# Editing a nanobody against a bacterial methyltransferase

The target is a bacterial methyltransferase, or possibly one domain of it: MSNDTATATTTQSTWVASGPAGAVGSIHRTGDGFAIRVGREADYHGAYPTLDVAKRAMHAALGPGADRPEFTEH

The starting nanobody, numbered sequentially like the target, is: QVQLVESGGGLVQAGGSLRLACIASGRYFVLYDVAWFRQAPGKEREFVAAIEWDGEKTYYGESVKGRFTISRDNAKNTVYLQMNRLKPEDTAVYFCAARQPSSLSPRDPSAWSFWGQGTQVTVSS

Structure prediction before any mutation:
Amino acid sequence: MSNDTATATTTQSTWVASGPAGAVGSIHRTGDGFAIRVGREADYHGAYPTLDVAKRAMHAALGPGADRPEFTEH
Amino acid sequence: QVQLVESGGGLVQAGGSLRLACIASGRYFVLYDVAWFRQAPGKEREFVAAIEWDGEKTYYGESVKGRFTISRDNAKNTVYLQMNRLKPEDTAVYFCAARQPSSLSPRDPSAWSFWGQGTQVTVSS
Repeated sequence: MSNDTATATTTQSTWVASGPAGAVGSIHRTGDGFAIRVGREADYHGAYPTLDVAKRAMHAALGPGADRPEFTEH
Repeated sequence: QVQLVESGGGLVQAGGSLRLACIASGRYFVLYDVAWFRQAPGKEREFVAAIEWDGEKTYYGESVKGRFTISRDNAKNTVYLQMNRLKPEDTAVYFCAARQPSSLSPRDPSAWSFWGQGTQVTVSS
């Protein structure tokens, strides 16, 4: 698979979610919105309309009572 | 991915109520939109209701609006369909379906990726 130009621009479109024990997932801006990857899953999930909604989805995926992760843009 | 199992179907008299449950197994069900569809013998699958992953939006088919309520309990990985004032016309196999959030119409069966096996609801007159 070639390294295409689209993958070269994704670093400005990625946020890493961090919990107490390290990274718990990431958010990636797409053409249709924002997709999330939770834990070590291979693929991103969904097309959320805003970054804030995607952050809420990430938090929800961690389960009841989980602290909200910290998000760091890459 | 997601496996879905419906429960709560059965026989009920017209005017009665039933509550269906769509119980999910698999990781991250809390991130999925869920819908109910139904199919009577010899008819096409009909949209009944849908709820977004976060519960912020719900959608209803015209024939059930005002009588059915969709809700979700993400702690139990379950989506419910409360069916009130049931009519014989509501007799069908009810299927739950799930999808990743999407801009496609929730009313179109082709917009949904995972399906349960269905539960029979029979409303006697």

All structures here are computed, so every effect on binding is a prediction and not a measurement.

## Leucine 31 to methionine

The nanobody's Leu31, in the CDR1 loop, rests against the target's Ile36, His45, Ala57 and Ala61, and its backbone hydrogen-bonds to His45. With methionine there, the predicted effect is negative, and the starting design remains the baseline. The mutant cannot be placed reliably. Methionine is also hydrophobic, but its longer, unbranched chain may fit this spot less well.

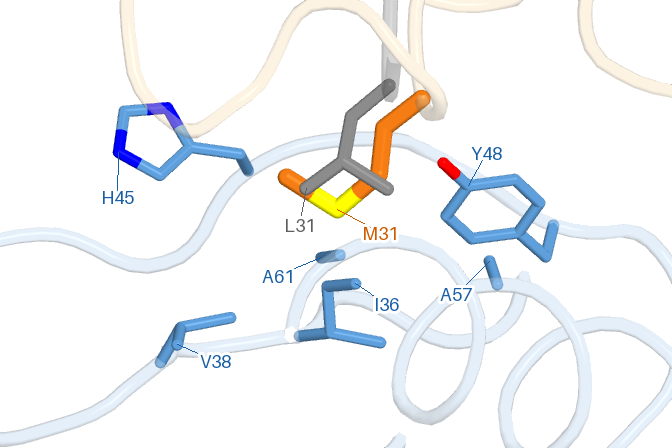
Leucine 31 to methionine, with the old side chain gray, the new one orange, and target Ile36, His45, Ala57 and Ala61 blue. Each close-up shows one of several predicted models, with close polar atoms joined by dashes; only those that persist from model to model count as bonds in the text.

## Serine 102 to threonine, proline 109 to glutamate

Neither Ser102 nor Pro109, both in CDR3, holds a lasting contact with the target. The double mutant is superior by the score and becomes the baseline. Thr102 grazes the target's Ala47, while Glu109 makes no consistent contact. So small a change explains little, and neither edit can be credited alone.

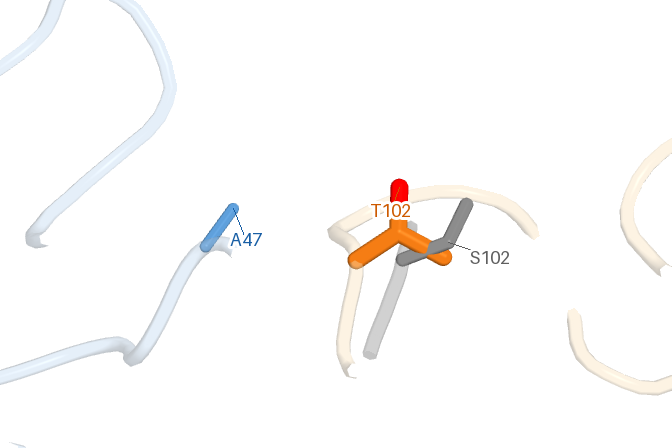
Serine 102 to threonine, beside target Ala47.

## Arginine 27 to tyrosine

Arg27 lies in CDR1 without regularly touching the target. The predicted effect of tyrosine is negative, so arginine stays. Tyr27 finds no stable partner either, and the contacts leave the loss unexplained.

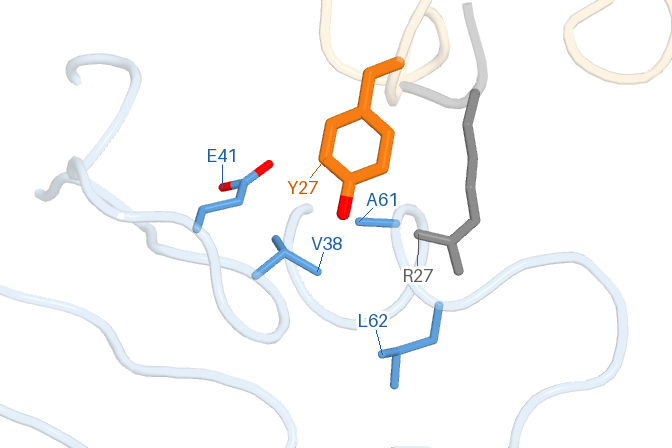
Arginine 27 to tyrosine, with target Val38, Glu41, Ala61 and Leu62.

## Tryptophan 53 to serine, aspartate 54 to glutamate, glutamine 100 to leucine, proline 101 to aspartate

In CDR2, Trp53 lies against the target's Tyr48, Arg56 and Ala57, and Asp54 forms a salt bridge with Arg56. In CDR3, Gln100 touches the target's His45 and hydrogen-bonds to it and to the Gly46 backbone. Pro101 meets Tyr48 and shares a backbone hydrogen bond with Ala47.

This mutant is far inferior by the score and is dropped. No dependable binding mode emerges. Losing a large aromatic ring and a hydrogen-bonding amide together could be responsible, but the edits cannot be separated.

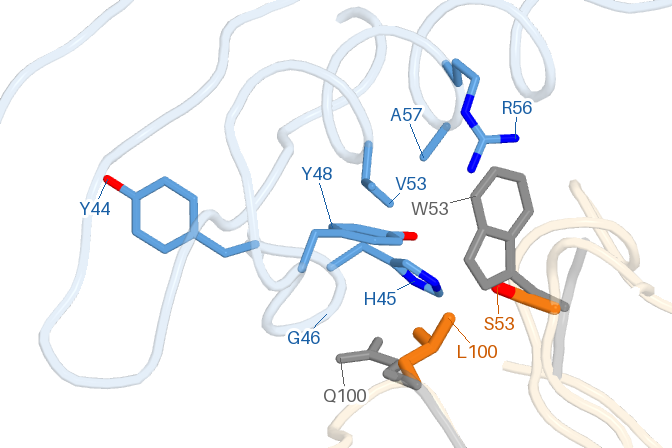
Glutamine 100 to leucine and tryptophan 53 to serine, overlaid on the baseline pose near target His45, Tyr48 and Arg56.

## Valine 30 to alanine

Val30, in CDR1, leans on Ala60 in the target's helix. Shortening it has a negative predicted effect, and the baseline stands. The nanobody's Ala30 no longer holds that contact, probably because a lone methyl group cannot reach so small a partner.

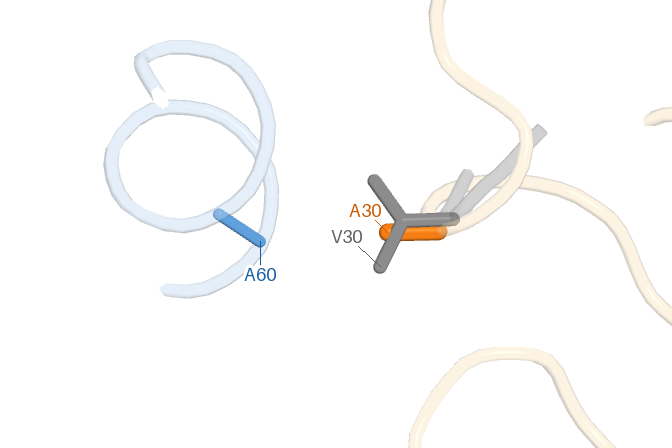
Valine 30 to alanine, opposite target Ala60.

## Tyrosine 28 to tryptophan, leucine 31 to valine, tyrosine 32 to glutamine, proline 101 to lysine

The baseline's Tyr28, in CDR1, touches the target's Val38, Glu41 and Ala61 and hydrogen-bonds to Glu41. Leu31 meets His45, Ala57 and Ala61, Tyr32 meets His45, and Pro101 engages Ala47 and Tyr48. By the score, the combination is inferior, and it is set aside.

Trp28 keeps the Glu41 bond and gains the target's Ile36 and His45, but loses Ala61. Val31 leaves His45, its backbone bonding to Tyr48 instead. Gln32 and Lys101 keep their predecessors' partners, while the unedited Val30 loses Ala60. CDR1 seems to shift, giving up helix contacts that its new ones may not repay.

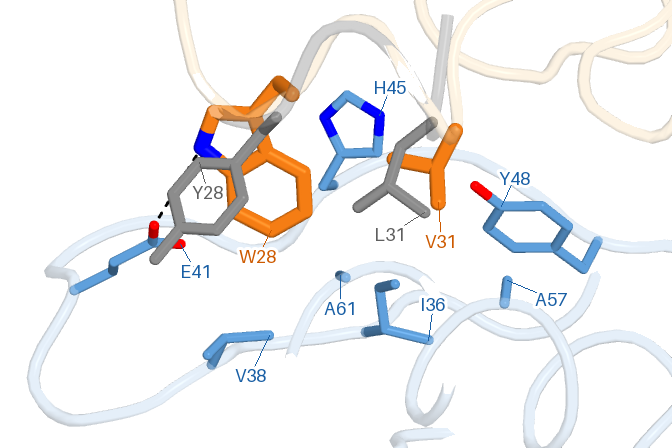
Leucine 31 to valine and tyrosine 28 to tryptophan, among target Ile36, Val38, Glu41, His45, Tyr48 and Ala61.

## Tyrosine 28 to glutamate, glutamine 100 to arginine

Tyr28 contacts the target's Val38, Glu41 and Ala61, while Gln100 bonds to His45 and Gly46. The predicted effect is strongly negative, and the pair is discarded. The mutant's placement is uncertain. Glu28 would put a negative charge beside the target's Glu41 and two nonpolar residues, a plausible clash, though this mutant cannot separate the edits.

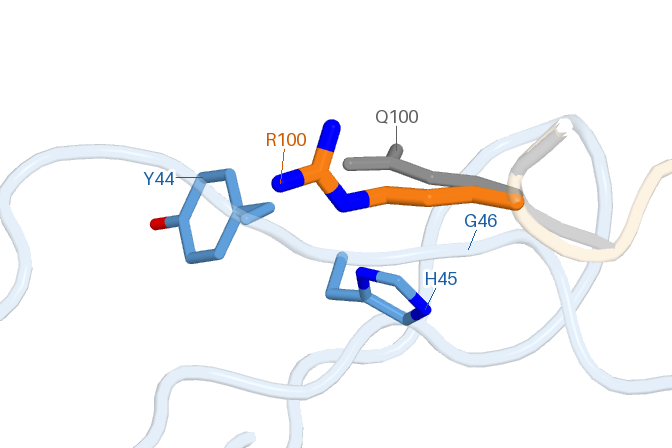
Glutamine 100 to arginine, overlaid on the baseline pose beside target Tyr44, His45 and Gly46.

## Arginine 27 to tyrosine, tyrosine 28 to leucine, valine 30 to isoleucine, proline 101 to valine

Arg27 has no regular partner. Tyr28 meets the target's Val38, Glu41 and Ala61, Val30 meets Ala60, and Pro101 meets Ala47 and Tyr48. Together the edits have a positive predicted effect, and all four enter the baseline.

Tyr27 brushes the target's Val38. Leu28 keeps Val38 and Ala61 but gives up Glu41, while Ile30 and Val101 preserve the earlier contacts. Leu31 loses its backbone bond to His45. A better nonpolar fit may outweigh the lost hydrogen bonds, but no single edit can claim the gain. Tyr27 was unfavorable alone, so it either depends on its neighbors or is carried by the other edits.

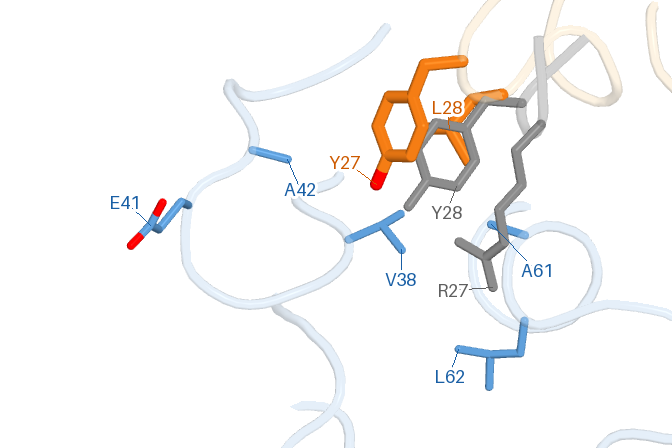
Tyrosine 28 to leucine and arginine 27 to tyrosine, near target Val38, Glu41 and Ala61.

## Tryptophan 53 to phenylalanine, glutamine 100 to leucine

Trp53 covers the target's Tyr48, Arg56 and Ala57, and Gln100 bonds to His45 and Gly46. The mutant proves far inferior by the score and is not kept. Its position on the target is unresolved. Phenylalanine offers less surface than tryptophan, and leucine has no side-chain hydrogen bonds, so either could be at fault.

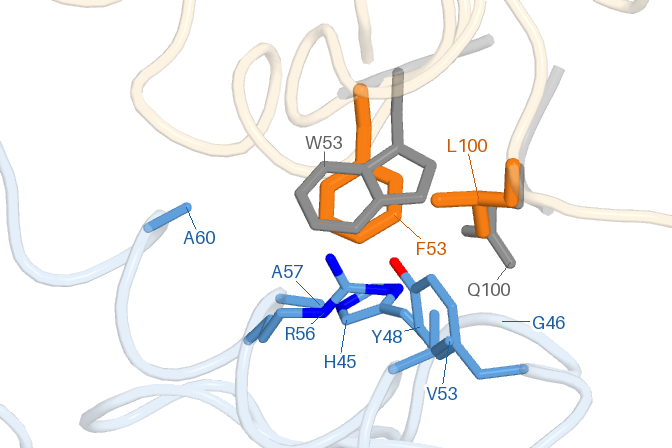
Tryptophan 53 to phenylalanine and glutamine 100 to leucine, with target His45, Gly46, Tyr48 and Arg56.

## Tyrosine 27 to phenylalanine, leucine 31 to glutamine

Tyr27 only skims the target's Val38, whereas Leu31 sits against His45, Ala57 and Ala61. A strongly negative predicted effect leaves the baseline unchanged. No trustworthy complex forms. Glutamine is the likelier cause, since its polar amide would face helix alanines whose side chains cannot hydrogen-bond.

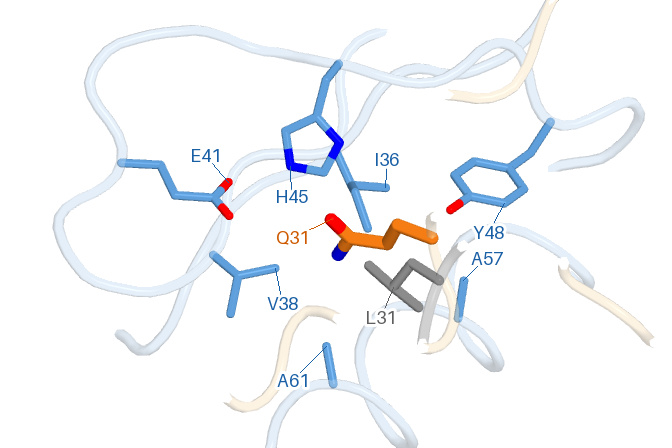
Leucine 31 to glutamine, among target Ile36, His45, Ala57 and Ala61.

## Isoleucine 30 to aspartate

Ile30 contacts the target's Ala60. With aspartate, the design is far inferior by the score, so isoleucine stays. The mutant has no well-defined placement. A carboxylate against a methyl group would probably shed water without gaining a polar partner.

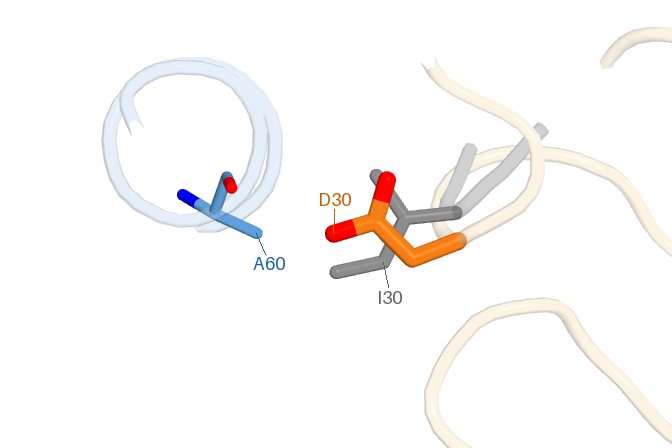
Isoleucine 30 to aspartate, overlaid on the baseline pose at target Ala60.

## Leucine 28 to isoleucine, leucine 31 to asparagine

Leu28 touches the target's Val38 and Ala61, and Leu31 touches His45, Ala57 and Ala61. The predicted effect is strongly negative, and both leucines remain. The mutant does not dock convincingly. Asparagine again brings polarity to a largely nonpolar site, although isoleucine's different branching may also matter.

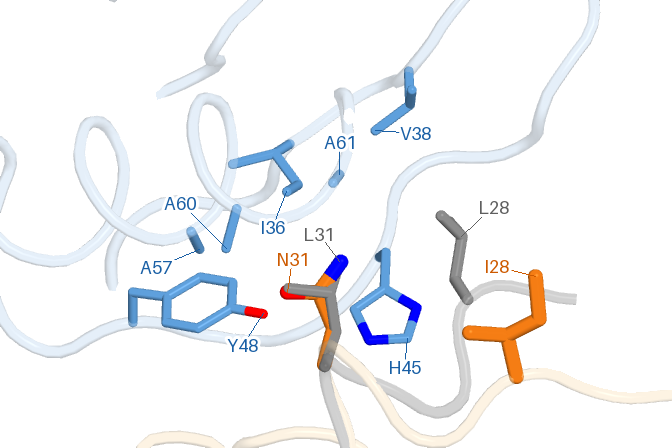
Leucine 31 to asparagine and leucine 28 to isoleucine, overlaid on the baseline pose near target Val38, His45, Ala57 and Ala61.

## Glutamine 100 to threonine

Gln100 lies against the target's His45, hydrogen-bonding to it and to the Gly46 backbone. Threonine is far inferior by the score and is rejected. The model finds no reliable arrangement. Threonine is polar too, but probably too short to reach this target loop.

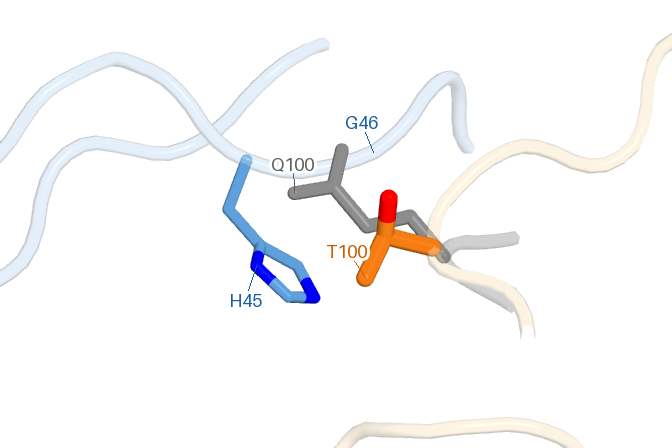
Glutamine 100 to threonine, overlaid on the baseline pose beside target His45 and Gly46.

## Tryptophan 53 to phenylalanine, aspartate 54 to phenylalanine, valine 101 to proline, serine 110 to asparagine

Trp53 meets the target's Tyr48, Arg56 and Ala57, Asp54 pairs with Arg56, and Val101 engages Ala47 and Tyr48. Ser110, in CDR3, has no consistent partner. The set has a strongly negative predicted effect and is abandoned. Its binding mode is unclear. Proline served at position 101 in earlier baselines, so suspicion falls mainly on CDR2, where one ring shrinks and the charge for the salt bridge disappears.

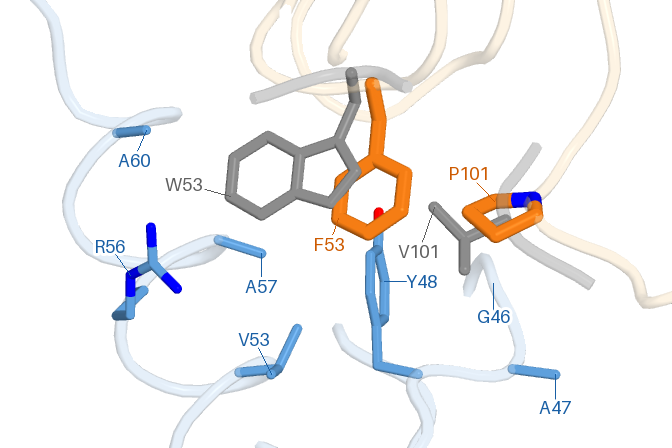
Tryptophan 53 to phenylalanine and valine 101 to proline, with target Ala47, Tyr48, Arg56 and Ala57.

## Isoleucine 30 to glutamate, tyrosine 32 to tryptophan

Ile30 rests on the target's Ala60, and Tyr32 on His45. By the score this pair is far inferior, and the baseline holds. The mutant cannot be positioned with confidence. Glutamate repeats the charge that fared badly as Asp30, and tryptophan's bulk may add to the problem.

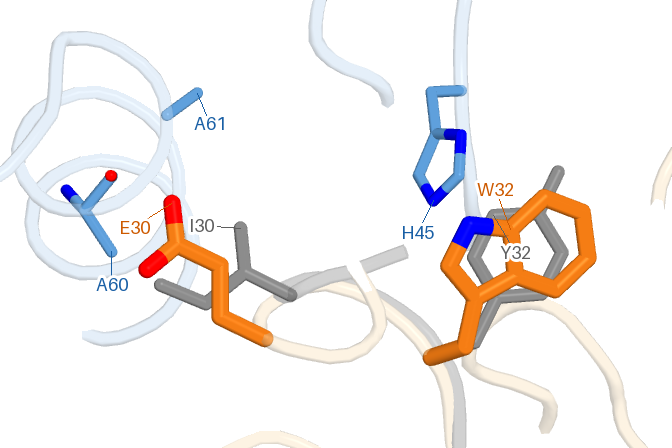
Isoleucine 30 to glutamate and tyrosine 32 to tryptophan, overlaid on the baseline pose near target His45, Ala60 and Ala61.

## Tyrosine 32 to serine

The nanobody's Tyr32 contacts only the target's His45. Serine's predicted effect is strongly negative, so tyrosine is retained. No credible pose results. The ring may support both His45 and the surrounding nanobody loops in a way that a small side chain cannot.

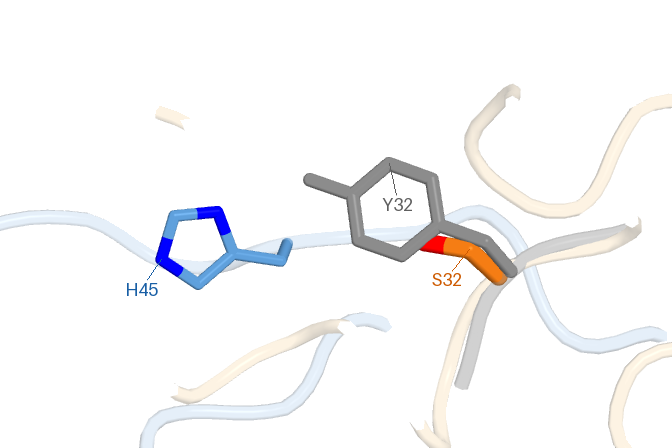
Tyrosine 32 to serine, next to target His45.

## Tyrosine 32 to arginine, threonine 102 to asparagine

Tyr32 lies against the target's His45, and Thr102 lightly touches Ala47. This mutant is inferior by the score and is not adopted. Asn102 still grazes Ala47, but Arg32 has no lasting contact. Elsewhere, Leu28 loses the target's Val38, and Gln100 loses its hydrogen bonds to His45 and Gly46. These wider losses fit the idea that Tyr32 steadies its neighbors, though Asn102 may contribute.

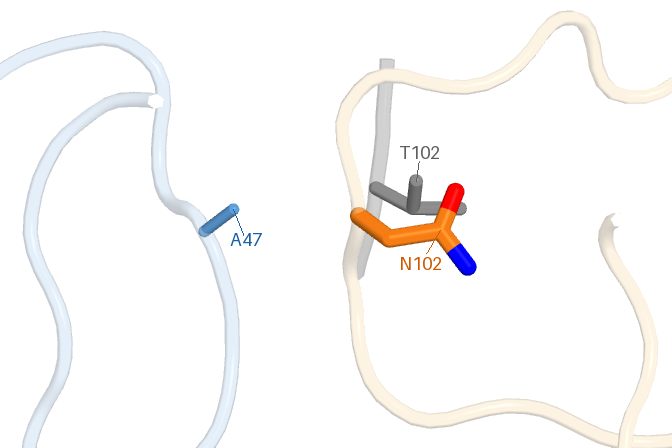
Threonine 102 to asparagine, beside target Ala47.

## Glutamine 100 to arginine

Gln100 touches the target's His45 and hydrogen-bonds to it and to the Gly46 backbone. With arginine as the only edit, the predicted effect is strongly positive, and this mutant becomes the baseline.

Arg100 stays against His45 and trades those hydrogen bonds for a salt bridge with the target's Glu41. Leu28 now touches Glu41 too. Arginine's length and positive charge probably let it reach this acidic partner. The same edit fared badly alongside Glu28, which suggests that the glutamate was the problem, although the baseline also differed then.

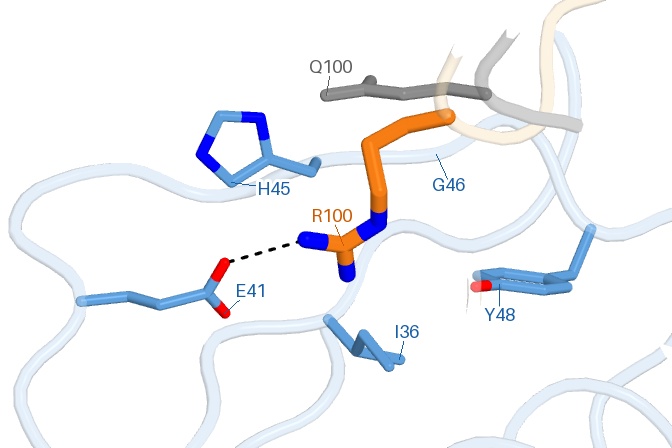
Glutamine 100 to arginine, with target Ile36, Glu41, His45, Gly46 and Tyr48.

## What the predictions favor for this target

The best design overall is the Arg100 mutant: QVQLVESGGGLVQAGGSLRLACIASGYLFILYDVAWFRQAPGKEREFVAAIEWDGEKTYYGESVKGRFTISRDNAKNTVYLQMNRLKPEDTAVYFCAARRVTSLSPRDESAWSFWGQGTQVTVSS

It carries Tyr27, Leu28, Ile30, Arg100, Val101, Thr102 and Glu109. It is far superior to the start by the score, and its interface is modeled with confidence.

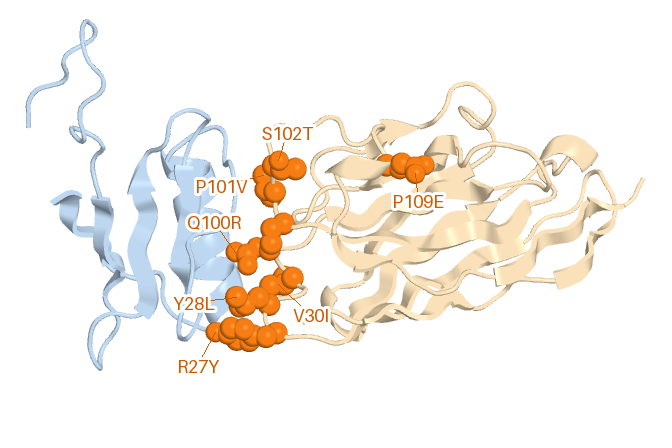
The final complex, with the target pale blue, the nanobody pale orange, and side chains that differ from the start as orange spheres.

In CDR1, the predictions favor branched nonpolar side chains. Leu28 meets the target's Val38, Glu41 and Ala61, Ile30 meets Ala60, and Leu31 meets Ala57 and Ala61. Even methionine is a poorer choice at 31. Tyr32 is worth keeping, perhaps as a support, although it is not among the final contacts.

In CDR2, they favor the broad ring of Trp53 against the target's Tyr48, Arg56 and Ala57, with the acidic Asp54 pairing with Arg56. These two were only changed alongside other edits, so their separate importance is uncertain.

In CDR3, the clearest single gain is a long, positive side chain at 100, reaching the target's Glu41 across His45. Position 101 touches Tyr48 and bonds to Ala47 through its backbone, which several side chains permit. Ser103 adds a hydrogen bond to the target's Asp32.

The predictions argue against alanine or an acid at 30, serine at 32 and threonine at 100. Less directly, they also disfavor an acid at 28, polar residues at 31 and anything smaller than tryptophan at 53.